# Computed rounds of swaps in an antibody Fv against an actinomycete acyl carrier protein

Target, acyl carrier protein from Actinomycetes: MDARFSDLIKSVAELPDSFTVLPEHDLKADLDIDSLRLIDVLLAVEDEFGVELEEDALARIETAGDLYVEIEKVAAA

Starting binder, an antibody Fv with heavy and light chains: VH: QVQLVQSGAEVKKPGASVKLSCKASGFTLRYAAVSWVRQAPGQGLEWMGEIRISNGNTNYAQKFQGRVTITADTSTSTAYMELSSLRSEDTAVYYCARALPDVYGGESEQLRYIIVSWGQGTLVTVSS VL: DIQMTQSPSSLSASVGDKVTITCHASQGINNDLAWYQQKPGKAPKPLIYAASTLHSGVPSRFSGGGSGADYTLTISSLQPEDFATYYCQQYDSYPLTFGQGTKVEIK

Predicted complex (target, then binder):
Amino acid sequence: MDARFSDLIKSVAELPDSFTVLPEHDLKADLDIDSLRLIDVLLAVEDEFGVELEEDALARIETAGDLYVEIEKVAAA
Amino acid sequence: QVQLVQSGAEVKKPGASVKLSCKASGFTLRYAAVSWVRQAPGQGLEWMGEIRISNGNTNYAQKFQGRVTITADTSTSTAYMELSSLRSEDTAVYYCARALPDVYGGESEQLRYIIVSWGQGTLVTVSS
Amino acid sequence: DIQMTQSPSSLSASVGDKVTITCHASQGINNDLAWYQQKPGKAPKPLIYAASTLHSGVPSRFSGGGSGADYTLTISSLQPEDFATYYCQQYDSYPLTFGQGTKVEIK
């Protein structure tokens, strides 16, 4: 995963810089990112990567890896 | 840092219309819905309707159906509420509110929206 | 329409008291319930969503509970700044509806 993405996750989740975000980390259960914090992550990611996710992409997101895949799909398009 | 800035107070006569604005400052309305909620003097909160920014879909309380129009301009991050055929009982403070979706439901058509911030309110006075 | 009924309509309490406000929905609302605090002349402030989840920056003396149709807001140790009117609101189905409010006064 891109370091910019991992840094945004840690910033919103208030995790230490030493924390390693893994693709299998569950956003809610492992990283304490509830629905409202997830929107903050999405906005920060969209700004940093210059992409816009559709609402239907939100339903496919459970892990940090899931979110990163959705970003890559839009960036490739 | 996140602010909803509403247009200024209005004084109207019965039968007139009013159009209020609600501008997002410091953030985009992306992913959001904008609700409009009013409060008559000394009274509780009354939901009027909302617009989903992603698709422009609106929902109105039945009481206001036919008199209220809620719109948004995504290029300026501004929502609007227009209320027509004003009466003295429409005298109230009108709030806009930013709502965000509960995304962990797994069903996009059943997204429910949670109010996370409120504008400062706009007093509309309707008097003869 | 889902009717939301708060109890009590008003109360007086001393600093340090435990205060409990209830909110009854006319049908089950699946924990899609929010609480707001409003001080005179100010916009409402979000306190709680999803029945029990505190918004960021809300003091831990506030807590939410309940399920189905019956919900509570608790202030574990009332502070002078907690003088306000409190509203519950369901967001389970349209139209969105608020309770009538509970005014909390400090003795």

Residues are numbered sequentially along each chain as shown, not by an antibody scheme. The site lies on helices and loops of the target, where greasy residues (Leu36, Leu38, Ile39, Leu42, Leu43, Leu58) sit among acidic ones (Asp34, Glu46, Glu52, Glu55, Asp56). Target Ser35 belongs to the Asp-Ser-Leu motif, whose serine carries the phosphopantetheine arm in acyl carrier proteins. In the starting pose, CDR-H1 met this surface through heavy Arg30, salt-bridged to target Glu46, and heavy Tyr31. The long CDR-H3 ran from target Lys28 to Leu58, with heavy Tyr104 against the loop at Ile33 and Asp34. From the light chain, framework Tyr49 hydrogen-bonded to target Asp34 and lay against Leu36.

Every pose and outcome below is a structure prediction model's opinion of the interface; none was measured in a laboratory.

1. Round 1 made two swaps, heavy Y31F in CDR-H1 and heavy R52K in CDR-H2. Heavy Tyr31 had packed on target Leu42, Leu43, Glu46 and Leu58, with hydrogen bonds to Glu46 and to the backbone of Leu53; heavy Arg52 had held no steady contact. Scored Y31F with R52K. Predicted verdict: gain. Phe31 kept all the packing but lost both hydrogen bonds, while Lys52 formed a salt bridge with target Glu55. That new charge pairing may have outweighed the lost hydrogen bonds, though the two swaps were not separated. Both were carried forward.

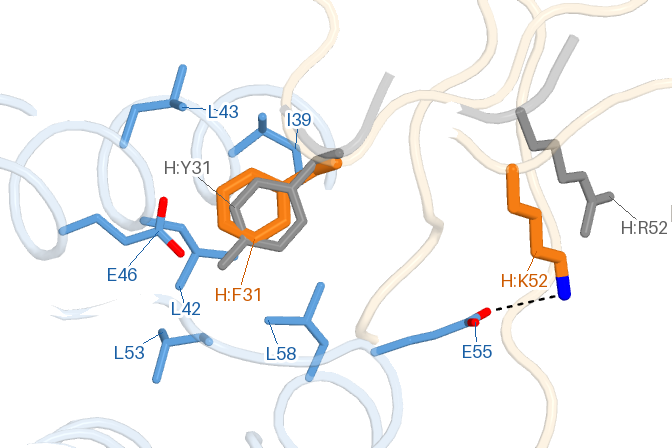
Close-up of heavy Y31F and R52K, with the old side chains gray, the new ones orange, and target residues Ile39, Leu42, Leu43, Glu46, Leu53, Glu55 and Leu58 blue. Throughout, dashed lines are the polar contacts of just the one model drawn; the text goes by what most predictions agree on, which may be fewer bonds.

2. Round 2 changed both arms of CDR-H3, with heavy L100W and heavy Y113N. Heavy Leu100 had packed on target Leu36 and Ile39, and heavy Tyr113 had hydrogen-bonded to target Glu55. The pair was predicted to render the binder less potent at binding the target than the running best. Trp100 kept Ile39 but lost Leu36, and Asn113 touched nothing steadily. Heavy Arg30 picked up a salt bridge with target Glu52, which did not rescue the design. The shorter Asn side chain probably could not replace Tyr at Glu55, but the loss cannot be assigned to either swap. Neither was kept.

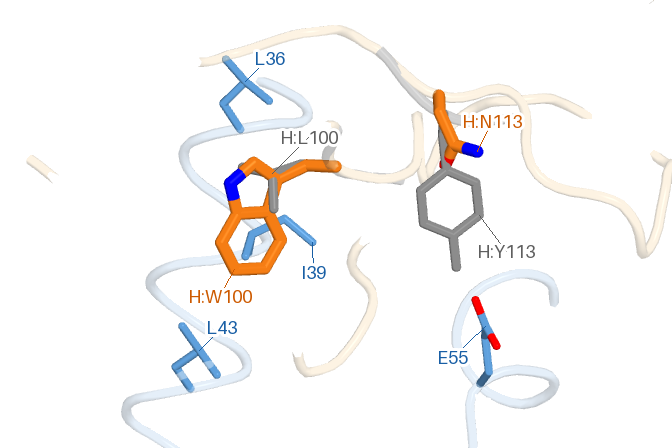
Close-up of heavy L100W and Y113N, with target residues Leu36, Ile39, Leu43 and Glu55.

3. Round 3 made a single swap, heavy L111W in CDR-H3. Heavy Leu111 had packed on target Glu55 and Leu58. The L111W variant of the binder was predicted to gain affinity. Trp111 rested on the same two residues. Nearby, heavy Arg30 gained a salt bridge with target Glu52 and left Leu43, while heavy Tyr113 lost its hydrogen bond to Glu55. The likeliest reason is size, since the wide aromatic ring can cover more of Leu58 than Leu could. L111W joined the running best.

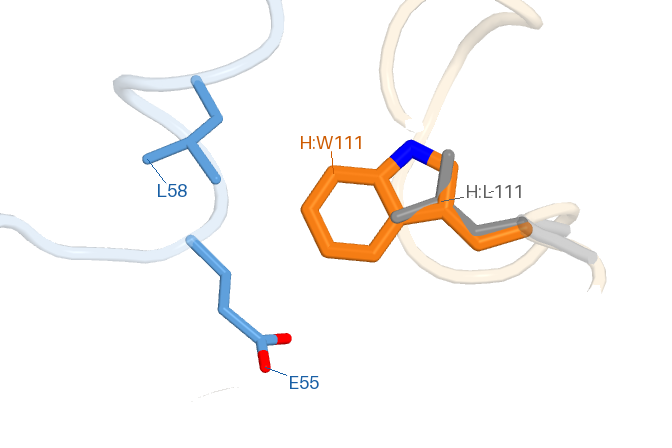
Close-up of heavy L111W, the old binder laid onto the new pose, with target residues Glu55 and Leu58.

4. Round 4 tested heavy Y104V, also in CDR-H3. Heavy Tyr104 had packed on target Lys28, Asp34, Ser35 and Leu38, and its side chain had hydrogen-bonded to the backbone of Ile33. Scored Y104V. Predicted verdict: loss. Val104 made no steady contact, and the salt bridge between heavy Lys52 and target Glu55 disappeared as well. Val is smaller and has no hydroxyl, so it probably could not fill Tyr's place. The swap was dropped.

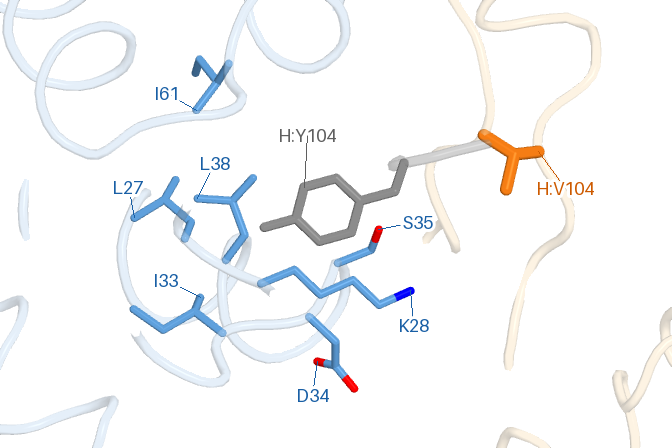
Close-up of heavy Y104V, with target residues Leu27, Lys28, Ile33, Asp34, Ser35, Leu38 and Ile61.

5. Round 5 paired heavy G106A with heavy S108P, near the tip of CDR-H3. Both old residues sat at the edge of the interface, heavy Gly106 grazing target Ala59 and heavy Ser108 grazing Glu55. Together the swaps were predicted to render the binder more potent at binding the target. Ala106 made no steady contact, whereas Pro108 packed on Glu55. Both new residues allow the backbone less freedom than the old ones, which may have steadied the loop, but the contacts alone explain little and the swaps were not separated. Both were carried forward.

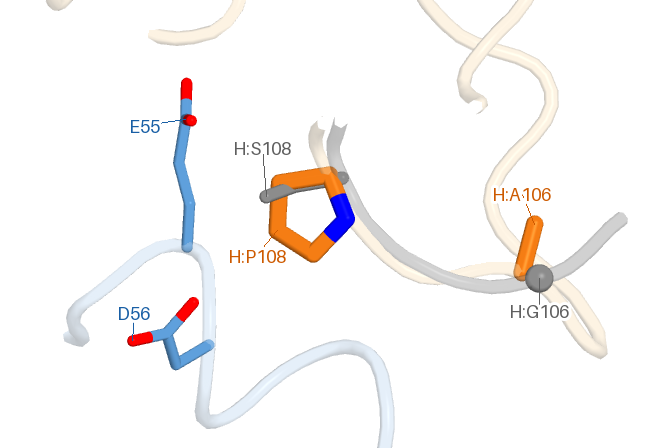
Close-up of heavy S108P and G106A, with target residues Glu55 and Asp56.

6. Round 6 introduced methionine twice, as heavy P101M in CDR-H3 and light Y49M in the framework. Heavy Pro101 had packed on target Ile39; light Tyr49 had packed on Asp34 and Leu36 and hydrogen-bonded to Asp34. The double variant was predicted to lose affinity, and by a large margin. Met101 moved from Ile39 to Glu55, and Met49 kept its packing without the hydrogen bond. Heavy Asp102 and the backbone of heavy Val103 also let go of target Ser35. Met has no hydroxyl to offer Asp34, which may be part of the cost, but the shares of the two swaps are unknown. Neither was kept.

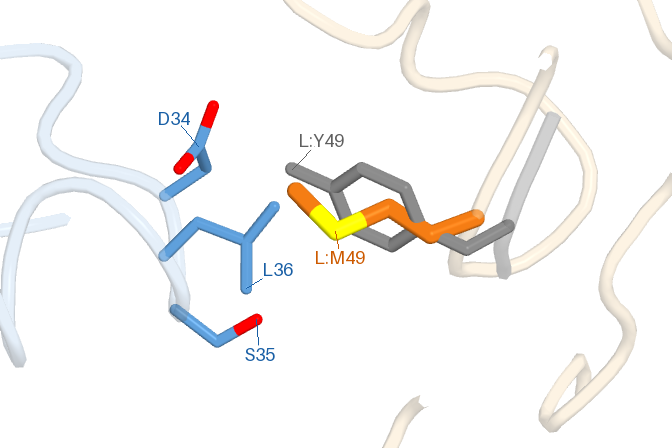
Close-up of light Y49M, with target residues Asp34, Ser35 and Leu36.

7. Round 7 combined heavy I53L in CDR-H2, heavy E107R in CDR-H3 and light T53N in CDR-L2. Heavy Ile53 had no steady contact, heavy Glu107 only skimmed target Ala59, and light Thr53 came just within reach of Asp34. Scored I53L, E107R and T53N together. Predicted verdict: gain. Heavy Leu53 still touched nothing steadily, but Arg107 formed a salt bridge with target Asp56 and light Asn53 a hydrogen bond with Asp34. Replacing an acid with a base beside Asp56 is a plausible source of the gain, though no swap was tested alone. All three entered the running best.

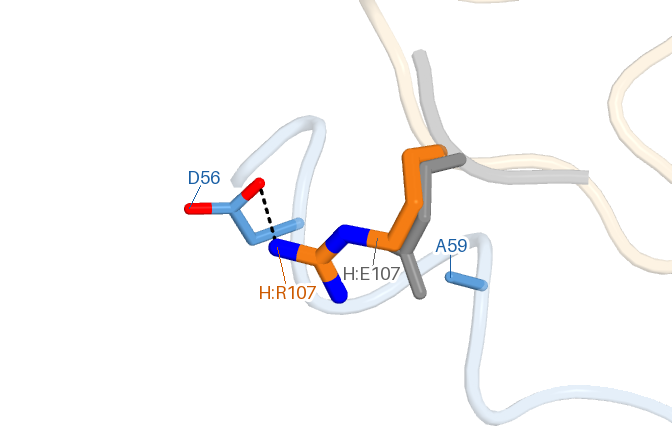
Close-up of heavy E107R, with target residues Asp56 and Ala59.

8. Round 8 made three heavy-chain swaps: R30K in CDR-H1, and P108K and W111H in CDR-H3. Heavy Arg30 had packed on target Leu43, salt-bridged Glu46 and hydrogen-bonded to the backbone of Leu53. Heavy Pro108 had packed on Glu55, and heavy Trp111 on Glu55 and Leu58. The trio was predicted to render the binder far less potent at binding the target. Lys30 held its salt bridge and hydrogen bond but left Leu43; Lys108 merely skirted Ala59; His111 kept only Leu58. The smaller, more polar His probably covered the greasy surface less well, but the blame cannot be divided. All three were dropped.

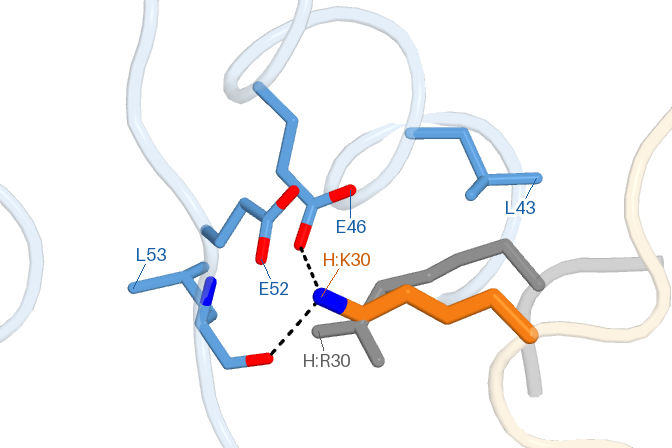
Close-up of heavy R30K, with target residues Leu43, Glu46, Glu52 and Leu53.

9. Round 9 joined heavy F31S in CDR-H1 with heavy D102N in CDR-H3. Heavy Phe31 had packed on target Leu42, Leu43, Glu46 and Leu58, and heavy Asp102 on Ser35. The double variant of the binder was predicted to lose affinity heavily. The whole pose shifted. Ser31 was left with glancing contact to Glu55 and Leu58, and heavy Arg30 lost its hold on Leu43, Glu46 and Leu53, while Asn102 stayed on Ser35 and added a hydrogen bond. Small, polar Ser is a poor match for a leucine-lined patch, which probably mattered, although the swaps came together. Neither was kept.

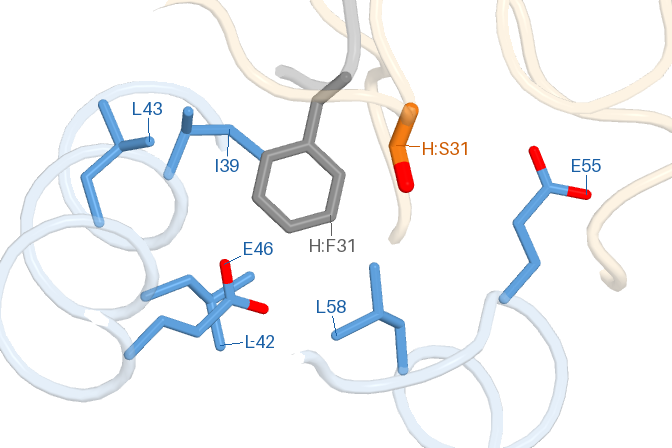
Close-up of heavy F31S, with target residues Ile39, Leu42, Leu43, Glu46, Glu55 and Leu58.

10. Round 10 made one swap, heavy S54Y in CDR-H2. Heavy Ser54 had hydrogen-bonded to target Glu55. Scored S54Y. Predicted verdict: loss, and a large one. Tyr54 packed on Glu55 without the hydrogen bond, and the salt bridge from heavy Lys52 to the same Glu55 was gone, as was light Asn53's hydrogen bond to Asp34. The much larger side chain may have crowded the space around Glu55. The swap was dropped.

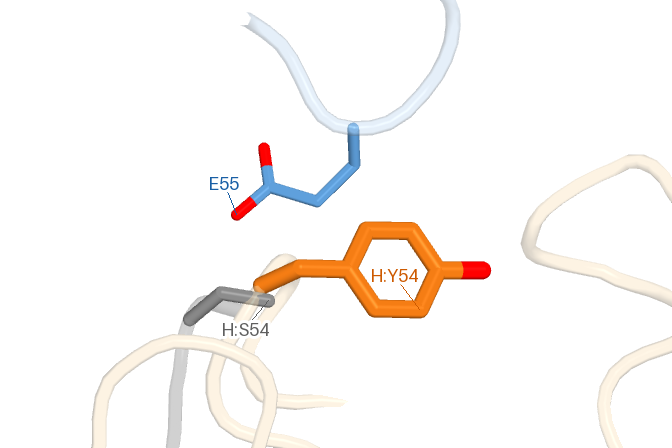
Close-up of heavy S54Y, with target residue Glu55.

11. Round 11 placed heavy V103W and heavy P108K together in CDR-H3. Heavy Val103 had packed on target Leu38 and Leu58, and heavy Pro108 on Glu55. The pair was predicted to render the binder far less potent at binding the target. Yet Trp103 touched more than Val had, packing on Ser35, Leu38, Ile39, Leu42 and Leu58 with a backbone hydrogen bond to Ser35, and Lys108 salt-bridged Glu62. Against that, heavy Arg107 lost its salt bridge with Asp56. Trp's bulk may have strained the loop, but the contacts do not account for so large a loss. Neither swap was kept.

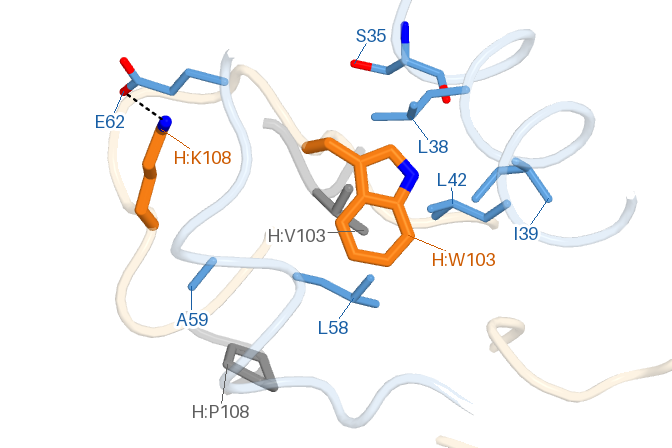
Close-up of heavy V103W and P108K, with target residues Ser35, Leu38, Ile39, Leu42, Leu58, Ala59 and Glu62.

12. Round 12 returned to heavy position 104 with Y104G. In the running best, heavy Tyr104 packed on target Leu27, Lys28, Asp34, Ser35 and Leu38 and hydrogen-bonded to the backbone of Ile33. The Y104G variant of the binder was predicted to lose affinity by a wide margin. Gly104 only brushed Ser35, and heavy Phe31 lost its packing on Leu43 and Glu46. With no side chain, Gly could supply neither the ring nor the hydroxyl. The swap was dropped.

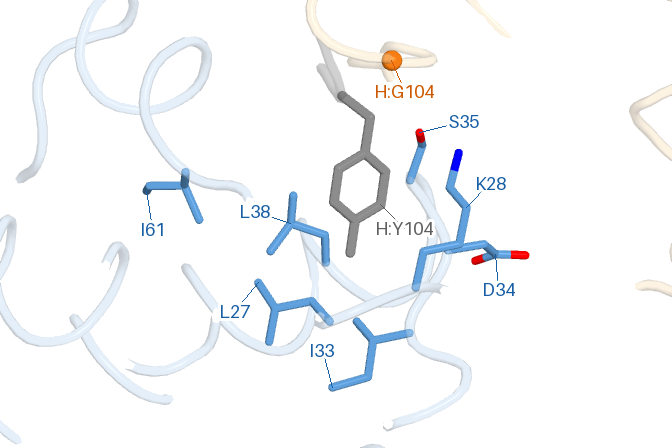
Close-up of heavy Y104G, with target residues Leu27, Lys28, Ile33, Asp34, Ser35, Leu38 and Ile61.

13. Round 13 combined heavy S54Y, heavy I114K and light Y49W. Heavy Ser54 had hydrogen-bonded to target Glu55, heavy Ile114 had packed on Leu36, and light Tyr49 had packed on Asp34 and Leu36 with a hydrogen bond to Asp34. Scored the three together. Predicted verdict: loss. Tyr54 again packed on Glu55 without its hydrogen bond, and Lys52 again lost its salt bridge there. Lys114 kept Leu36 and added a hydrogen bond to Ser35; Trp49 kept its packing but not its hydrogen bond. Crowding by Tyr54 may have contributed, as S54Y alone also fared badly, but the other two shares remain open. None was kept.

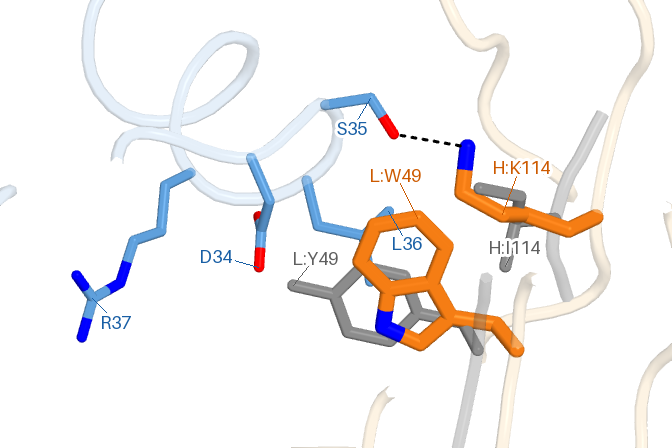
Close-up of light Y49W and heavy I114K, with target residues Asp34, Ser35, Leu36 and Arg37.

14. Round 14 tried heavy Y104H. Heavy Tyr104 still had its broad packing from target Leu27 to Leu38 and its hydrogen bond to the Ile33 backbone. The swap was predicted to render the binder far less potent at binding the target. His104 packed only on Lys28 and Ser35, and its side chain hydrogen-bonded to the backbone of Ser35 instead. Though aromatic, His is smaller than Tyr and probably covered too little of the site. The swap was dropped.

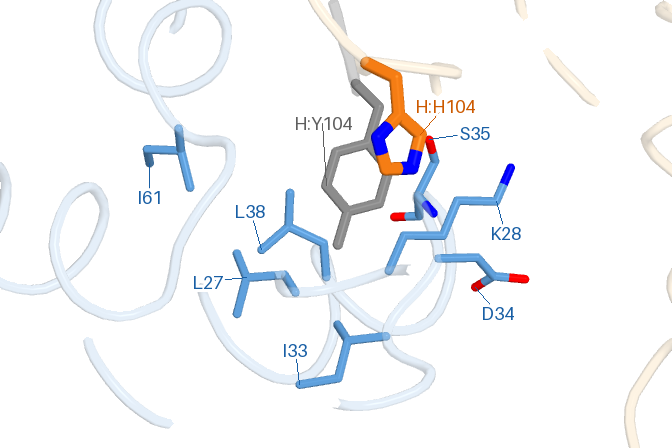
Close-up of heavy Y104H, with target residues Leu27, Lys28, Ile33, Asp34, Ser35, Leu38 and Ile61.

15. Round 15 paired heavy S54G with heavy Y104D. Heavy Ser54 had supplied the hydrogen bond to target Glu55, and heavy Tyr104 the packing around Lys28 and Leu38. The double variant of the binder was predicted to lose affinity, again by a large margin. Gly54 was left close to Glu55 without a firm contact, and Asp104 kept only a backbone hydrogen bond to Ser35. Asp lacks Tyr's aromatic surface, a likely part of the loss, though S54G was never tested alone. Neither was kept.

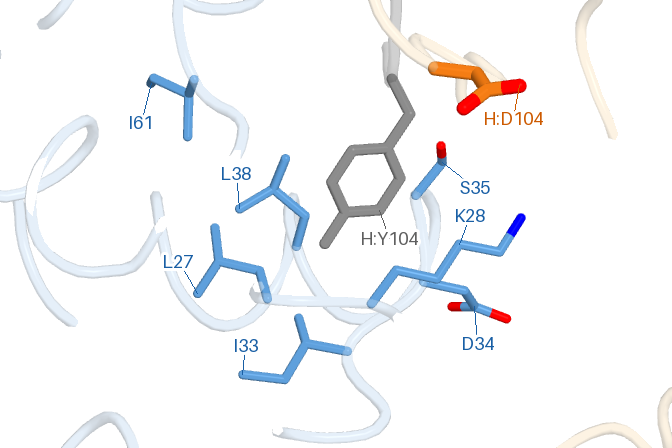
Close-up of heavy Y104D, with target residues Leu27, Lys28, Ile33, Asp34, Ser35, Leu38 and Ile61.

16. Round 16 paired heavy Y104R with heavy P108W. Heavy Tyr104 had held the same broad contacts, and heavy Pro108 had packed on target Glu55. Scored Y104R with P108W. Predicted verdict: loss, and a large one. Neither Arg104 nor Trp108 made a steady contact, and the salt bridges of heavy Lys52 with Glu55 and heavy Arg107 with Asp56 both vanished. Arg is long but not aromatic, so it probably could not stand in for Tyr; the share due to Trp108 is unknown. Neither was kept.

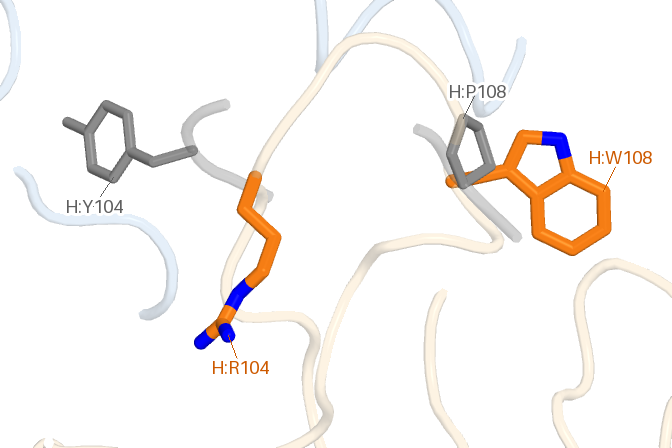
Close-up of heavy Y104R and P108W, the old binder laid onto the new pose, with no target residue close enough to be drawn.

The overall best was therefore the design reached in round 7, predicted to bind far better than the start. It carries heavy Y31F, R52K, I53L, G106A, E107R, S108P and L111W, and light T53N.

Final binder, heavy and light chains: VH: QVQLVQSGAEVKKPGASVKLSCKASGFTLRFAAVSWVRQAPGQGLEWMGEIKLSNGNTNYAQKFQGRVTITADTSTSTAYMELSSLRSEDTAVYYCARALPDVYGARPEQWRYIIVSWGQGTLVTVSS VL: DIQMTQSPSSLSASVGDKVTITCHASQGINNDLAWYQQKPGKAPKPLIYAASNLHSGVPSRFSGGGSGADYTLTISSLQPEDFATYYCQQYDSYPLTFGQGTKVEIK

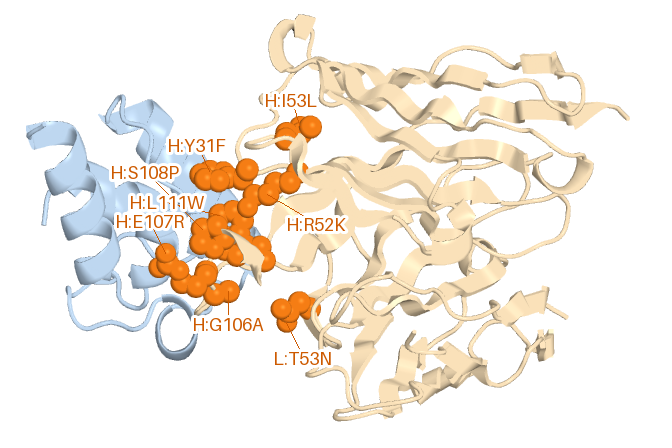
The whole final complex, target pale blue and binder pale orange, with the side chains that differ from the start as orange spheres.

What the predictions favor for this target is a greasy, aromatic core ringed by well-placed positive charge. The clearest position is heavy 104, which wants Tyr: Val, Gly and His each lost alone, and Asp and Arg lost in company. None restored both its broad packing and its hydrogen bond to the Ile33 backbone. Heavy 111 favors a large aromatic, since Trp beat Leu on its own; His lost only alongside other swaps. Heavy 31 appears to want Phe against the leucines, and Ser there is best avoided, though both were tested with partners.

The acidic rim appears to suit basic side chains: Arg at heavy 30 for Glu46, Lys at heavy 52 for Glu55 and Arg at heavy 107 for Asp56. None of these was isolated. Heavy 54 favors a small residue that can hydrogen-bond to Glu55. Tyr lost there by itself, and Gly lost in company.

Other preferences are more tentative, because their swaps always came in groups: Leu, Pro and Val at heavy 100, 101 and 103, Pro at heavy 108, Ile at heavy 114, and on the light chain Tyr49 and Asn53 for Asp34. The main things to avoid are shrinking heavy Tyr104, crowding Glu55 from heavy 54, and counting contacts as proof of improvement, since round 11 added several and was still predicted to fare far worse.